Student: A leucine on the last strand of the target, the bacterial RNA-binding protein Hfq, has several side chains of an 89-residue minibinder gathered around it. How does the binder engage this site?

The target sequence is: MDEEKKIVILMTSGPRTPWRCASPFYIAALMAANDAEVEVFFNMDGTNLIRKGIAEKICPTGEGNCFPQNGQKPKTVYDFMRDAKLAGVRFYSCRQAVDSLGLSEEELIPELDGVVPASEFAIRAMEADKLIVF

The starting binder is: SDPKEEIVKVFEGGKSFAESIAEVLAVAFFDAALADDEEEVAKARALAGKDPEIAELVKEDLKRMKEAYEGEDSPEAKEIKAKLEKLLN

The two are predicted to dock like this:
């Protein structure tokens, strides 16, 4: 049995750059499907993705056409996040960032596996086999 | 080769592991400073101090963060610049 790889993703991209927000979760899902242990840590503008109601309004094309065309609904950034979660990807955010935004636990998406101190994420990143920043 | 590594390479921007760790630490410093959490600042400093290359890269990242605010005159931007300057000292 092959050893599992630990992959850490620092997600700093968010609503201000919508075209950057889908591929990290697509990649994370692919890596998790290939038996990697994948964690996504949300920070900076990326913290807005774990606020309820935000990611589901973001078009991965960045063109603002999230509304249905010909009866089909385009896949949102939240759909990519949920696909990654279903593939086994773990989601974390920074305690300090969440607190600085004044966000309560009820304002965070249910897919979030934890809110941890920034120092704890830094330690996990230093211990990872691969670290990717988006 | 490892398929997981090949997938990562397709999307990796050529950044070294040390550069990526330094970005994580710079973000940790920034968050801790904005939250006025001196204990977390000390933890980030201790982690960065374990490797002189990483410590120098963190300083470079913090300087770039500060430079992003140099054209901003709002009270919030002035506070952020002051906090970043404190981290650089």
């Amino acid at each position: 049995m092959d050893e599992e790889k630990k992959i850490v993703i620092l997600m700093t991209s968010g609503p201000r750059t919508p075209w950057r927000c889908a591929s990290p979760f697509y990649i994370a899902a692919l890596m998790a499907a290939n038996d990697a242990e994948v964690e996504v840590f949300f920070n900076m503008d990326g913290t807005n993705l774990i606020r309820k109601g935000i990611a589901e309004k973001i078009c991965p094309t960045g063109e603002g056409n999230c509304f249905p065309q010909n009866g089909q609904k385009p896949k949102t950034v939240y759909d990519f996040m949920r696909d990654a979660k279903l593939a086994g990807v773990r989601f974390y955010s920074c305690r300090q960032a969440v607190d600085s935004l004044g966000l309560s636990e009820e304002e965070l998406i249910p897919e979030l596996d934890g809110v941890v101190p920034a120092s704890e994420f830094a330690i996990r990143a230093m211990e990872a086999d691969k670290l990717i920043v988006f | 080769s490892d398929p997981k590594e090949e997938i990562v390479k397709v999307f990796e921007g050529g950044k070294s592991f040390a550069e990526s760790i330094a970005e994580v630490l710079a973000v940790a410093f920034f968050d801790a400073a904005l939250a006025d959490d001196e204990e977390e600042v000390a933890k980030a400093r201790a982690l960065a101090g374990k490797d002189p290359e990483i410590a120098e890269l963190v300083k470079e990242d913090l300087k770039r963060m500060k430079e992003a605010y140099e054209g901003e005159d709002s009270p919030e931007a002035k506070e952020i610049k002051a906090k970043l300057e404190k981290l650089l000292n």

Tutor: That leucine is Hfq's L131, met by F17, S20, I21 and V24 from the binder's second helix. Farther along, the interface turns more polar, with binder D31, D37 and E40 making hydrogen bonds. Every structure and binding effect here is computed rather than measured. Each variant is compared with the template, meaning the best design so far.

Student: What do D31->I and K43->E do?

Tutor: Predicted binding is greatly reduced. In the template, D31 hydrogen-bonds to Hfq's N43 and touches its C94 and A97, while binder K43 rests against target S119. Isoleucine cannot make that bond, which may matter, but the variant has no reliable placement from which to read new contacts.

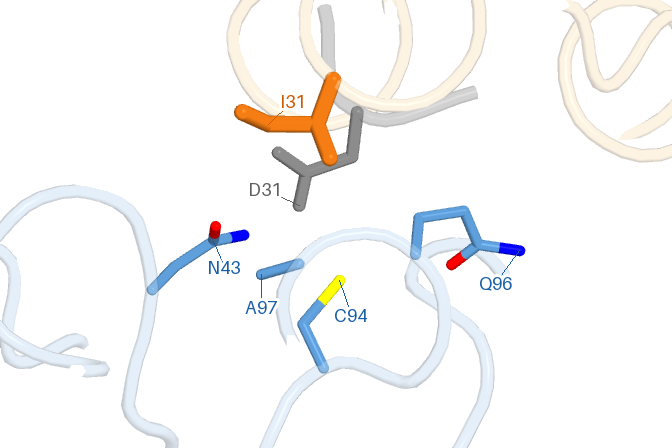
D31->I near Hfq's N43, C94 and A97, with the old side chain gray, the new one orange and target residues blue. In every panel, a dashed line is a polar contact in that particular model; the description keeps to bonds found in a majority of the models.

Student: And K4->Y with L34->M?

Tutor: The pair is computed to be favorable and becomes the template. K4, in the first helix, has no stable partner, whereas tyrosine lies against Hfq's K5, M31, N34 and A36 and hydrogen-bonds to its backbone at N34, D35 and A36. Binder E5 also gains a salt bridge to target K130, and binder I7 and F11 reach target I27 and S23, respectively. Binder position 34 only grazes Hfq's S100 either way, so tyrosine is the likelier contributor, though it is not tested alone.

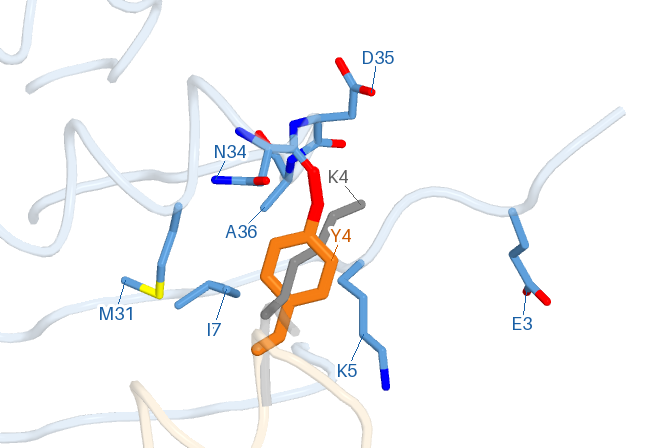
K4->Y near Hfq's K5, M31, N34, D35 and A36.

Student: What about V8->D and V24->Y?

Tutor: They are predicted to be severely damaging, and no dependable complex emerges. The template's V8 touches Hfq's K130 and I132, and its V24 nestles among target L10, F121, A122, A125 and L131. Tyrosine may be too large for that hydrophobic pocket, and aspartate may be costly to bury.

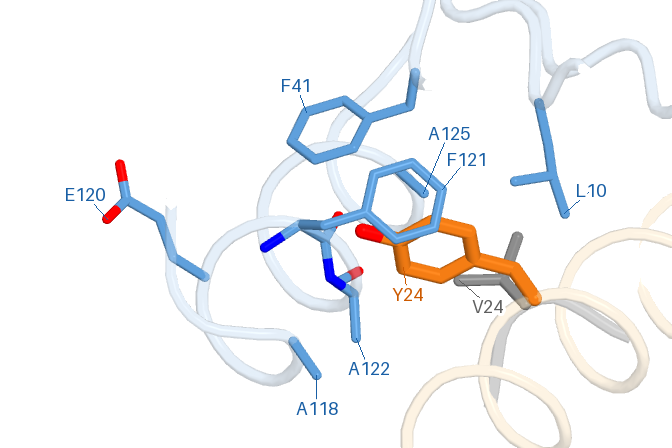
V24->Y among Hfq's L10, F121, A122 and A125.

Student: How do F17->V and A32->Y fare?

Tutor: The predicted effect is strongly negative, with the binder's position left uncertain. F17 normally covers Hfq's L131, and binder A32 just brushes target Q96. Valine could leave the leucine less covered, while tyrosine could crowd a space that suits alanine.

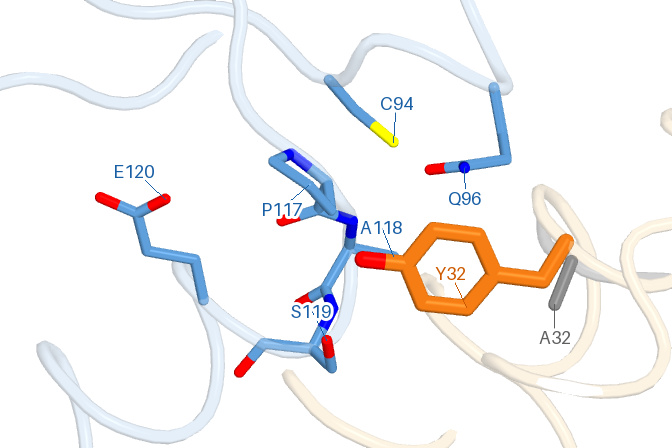
A32->Y near Hfq's Q96, P117 and A118.

Student: Suppose the mutations are A35->L and E40->R?

Tutor: That is computed to be highly unfavorable. Binder A35 sits against Hfq's Q96, and E40, in the third helix, hydrogen-bonds to the side chain and backbone of target S119. The variant cannot be placed reliably, but arginine plausibly fails to replace glutamate as a hydrogen-bond acceptor, and leucine adds bulk.

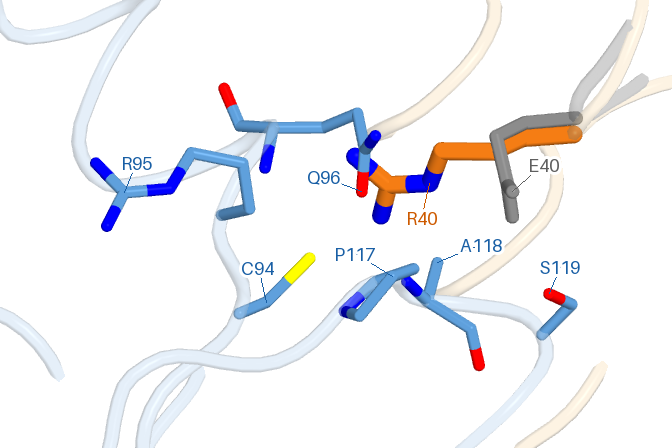
E40->R near Hfq's Q96, A118 and S119.

Student: What if F17->V is paired with A35->L?

Tutor: Predicted binding is again sharply reduced, with no trustworthy structure to show what becomes of the contacts with Hfq's L131 and Q96. Both mutations recur in damaging pairs, which makes them suspect without establishing either one's share.

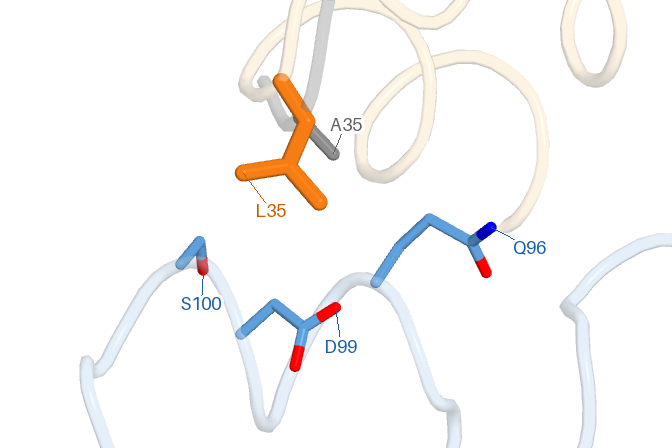
A35->L near Hfq's Q96, D99 and S100.

Student: And V24->M with D31->L?

Tutor: These are predicted to diminish binding greatly, leaving no credible arrangement. Methionine is hydrophobic but may be too long for valine's pocket by Hfq's L10 and F121. Leucine, like isoleucine earlier, cannot hydrogen-bond to target N43. Either could explain the result.

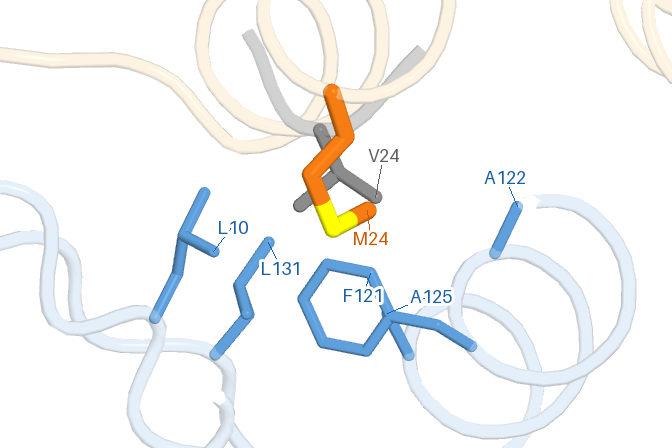
V24->M among Hfq's L10, F121, A125 and L131.

Student: What happens with F11->S and S20->V?

Tutor: Together they are computed to be very unfavorable. The template's F11 spreads its ring across Hfq's S23, I27 and F134, and its S20 tucks against target L131. The new contacts are uncertain, but serine presumably gives up that broad nonpolar coverage, and branched valine may fit poorly beside the leucine.

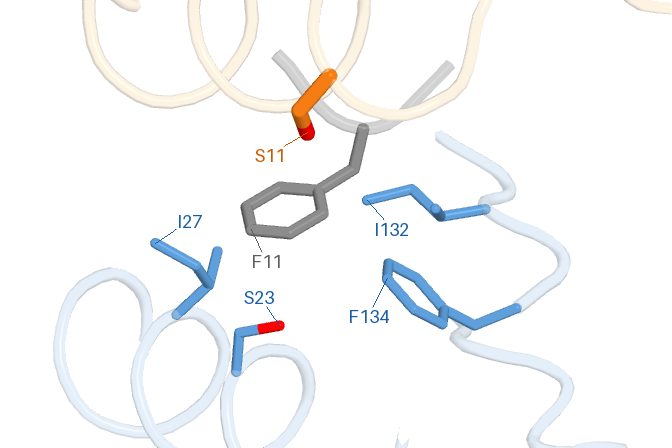
F11->S near Hfq's S23, I27 and F134.

Student: What does L47->V do alone?

Tutor: Its predicted effect is large and negative. From the third helix, L47 reaches Hfq's I123 and M126; with valine, the binder has no well-defined placement. Since both side chains are hydrophobic, leucine's reach or shape seems to be what counts.

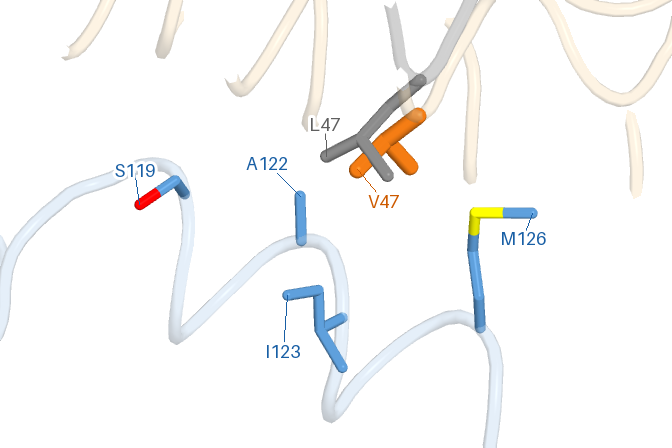
L47->V near Hfq's I123 and M126.

Student: How about Y4->H and A44->L?

Tutor: Predicted binding is improved, and both enter the template. Histidine keeps tyrosine's nonbonded contacts, adds Hfq's I7, and hydrogen-bonds to the target backbone at M31 and N34. Leucine reaches target A118 and S119, where alanine has no lasting contact, although binder V24 loses target A122. The gain could come from filling that gap, from histidine's fit, or both.

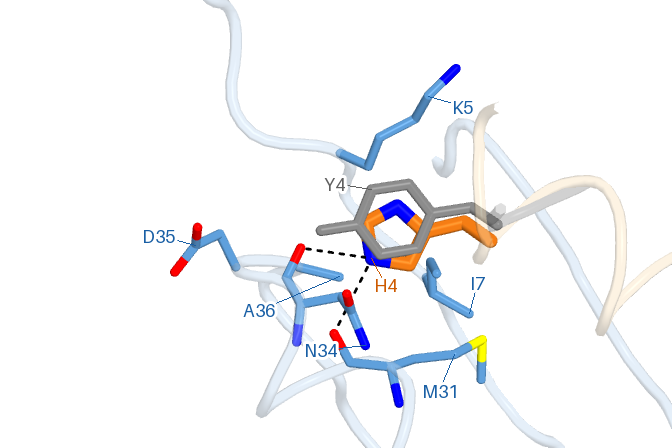
Y4->H near Hfq's K5, I7, M31, N34 and A36.

Student: What follows from M34->S and A35->N?

Tutor: They are predicted to be very damaging. Binder position 34 still only skims Hfq's S100. Asparagine keeps alanine's contact with target Q96 and adds hydrogen bonds to that residue's backbone and to S100. These contacts do not explain the loss, a reminder that extra hydrogen bonds guarantee nothing.

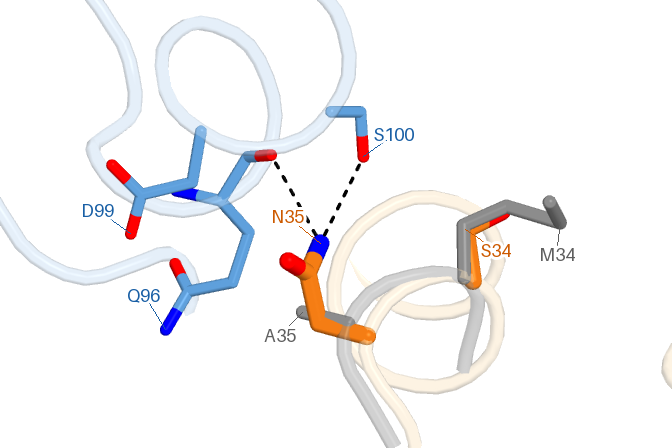
A35->N and M34->S near Hfq's Q96, D99 and S100.

Student: And F30->L with E40->D?

Tutor: This variant is computed to be unfavorable. Leucine loses the contact that F30 makes with Hfq's M44, and binder D31 loses target A97. Aspartate keeps glutamate's hydrogen bonds to target S119 and adds others to Q96 and the A118 backbone. Lost nonpolar contact may outweigh those additions, though the two mutations cannot be separated.

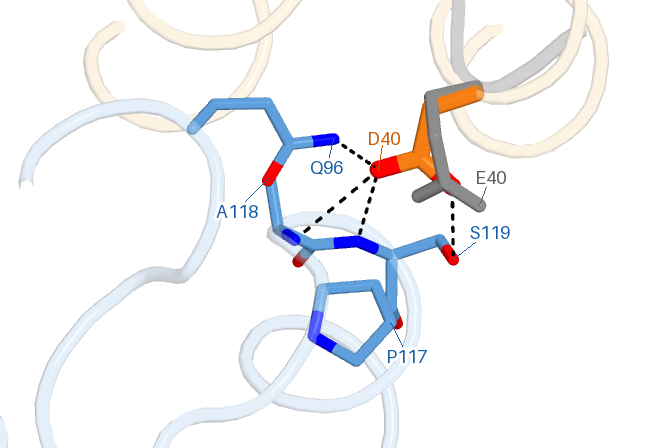
E40->D near Hfq's Q96, A118 and S119.

Student: What do D37->Q and L47->I bring?

Tutor: Predicted binding is much reduced. In a binder loop, D37 hydrogen-bonds to Hfq's Q96, whereas glutamine merely leans on it. Isoleucine retains leucine's partners, target I123 and M126. The missing bond is one possible cause; another is that isoleucine, like valine, branches near the backbone and may suit this helical position less well.

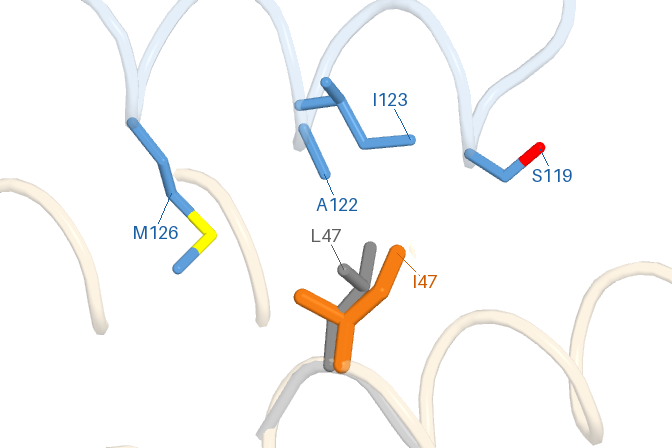
L47->I near Hfq's I123 and M126.

Student: How does the binder's I7->L compare?

Tutor: It is predicted to be tolerated, with binding essentially unchanged, so the template keeps isoleucine. That side chain touches Hfq's I27, L30 and M31, while leucine meets only M31. The other contacts apparently contribute little.

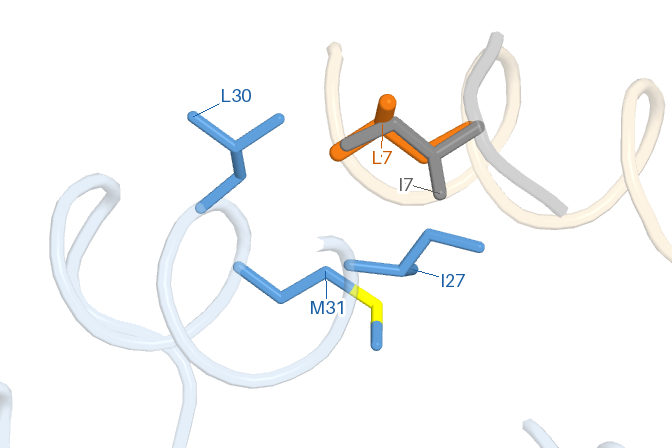
I7->L near Hfq's I27, L30 and M31.

Student: What about E12->N?

Tutor: It is predicted to boost binding and joins the template. E12 has no consistent contact, but asparagine hydrogen-bonds to the backbone of Hfq's L131 and rests against its I132. A short, neutral amide can both donate and accept hydrogen bonds, which probably suits the exposed backbone of this strand.

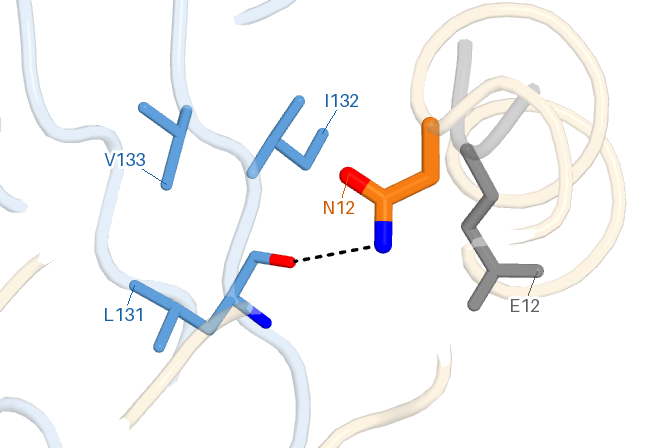
E12->N near Hfq's L131, I132 and V133.

Student: And E5->D with L25->K?

Tutor: The predicted effect is heavily negative. Aspartate preserves the salt bridge to Hfq's K130 but loses glutamate's packing there. L25 hardly meets target A122, whereas lysine lies against target M126, and binder L47 loses its own contact with that methionine. Lysine may be intruding a charge into a hydrophobic patch, though the shorter aspartate could also contribute.

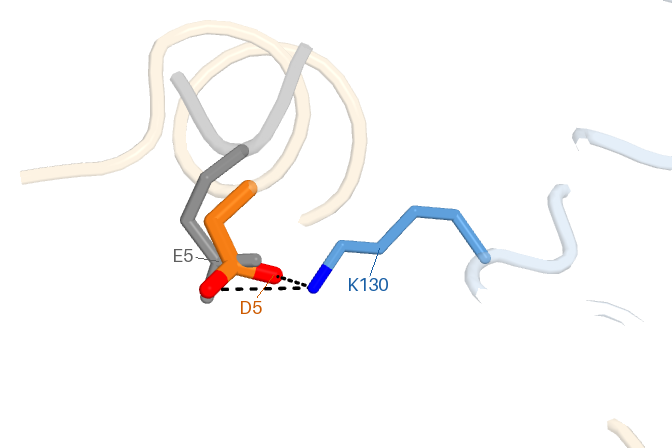
E5->D beside Hfq's K130.

Student: Which design is best overall?

Tutor: The template carrying K4->H, E12->N, L34->M and A44->L, whose predicted binding is greatly improved over the start and whose interface is modelled with confidence.

Its sequence is: SDPHEEIVKVFNGGKSFAESIAEVLAVAFFDAAMADDEEEVAKLRALAGKDPEIAELVKEDLKRMKEAYEGEDSPEAKEIKAKLEKLLN

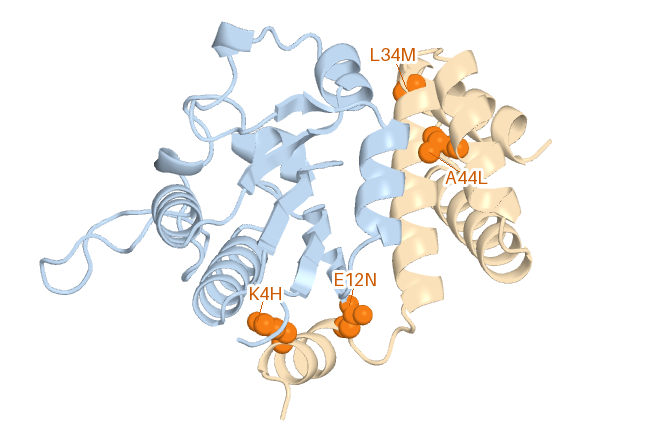
The final complex, with Hfq pale blue, the binder pale orange and side chains that differ from the start as orange spheres.

Student: So what does this target want from a binder?

Tutor: The predictions favor a closely fitted hydrophobic center. That means compact V24 in the pocket by Hfq's L10 and F121, and leucine at binder position 47 against target I123 and M126. Aromatic F11, F17 and F30 cover target I27, L131 and M44, respectively, and binder L44 extends the contact to target A118.

Around that center, they favor well-placed polar groups: binder H4 and N12 bonding to target backbone, E5 pairing with Hfq's K130, and the acceptors D31, D37 and E40 facing its N43, Q96 and S119. Binder position 7 accepts either isoleucine or leucine.

They argue against enlarging binder positions 24, 32 or 35, shrinking the phenylalanines or L47, removing those acceptors, or putting charges at 8 and 25. The preferences for N12 and L47 rest on single mutations; the other warnings and gains come from pairs and are less certain.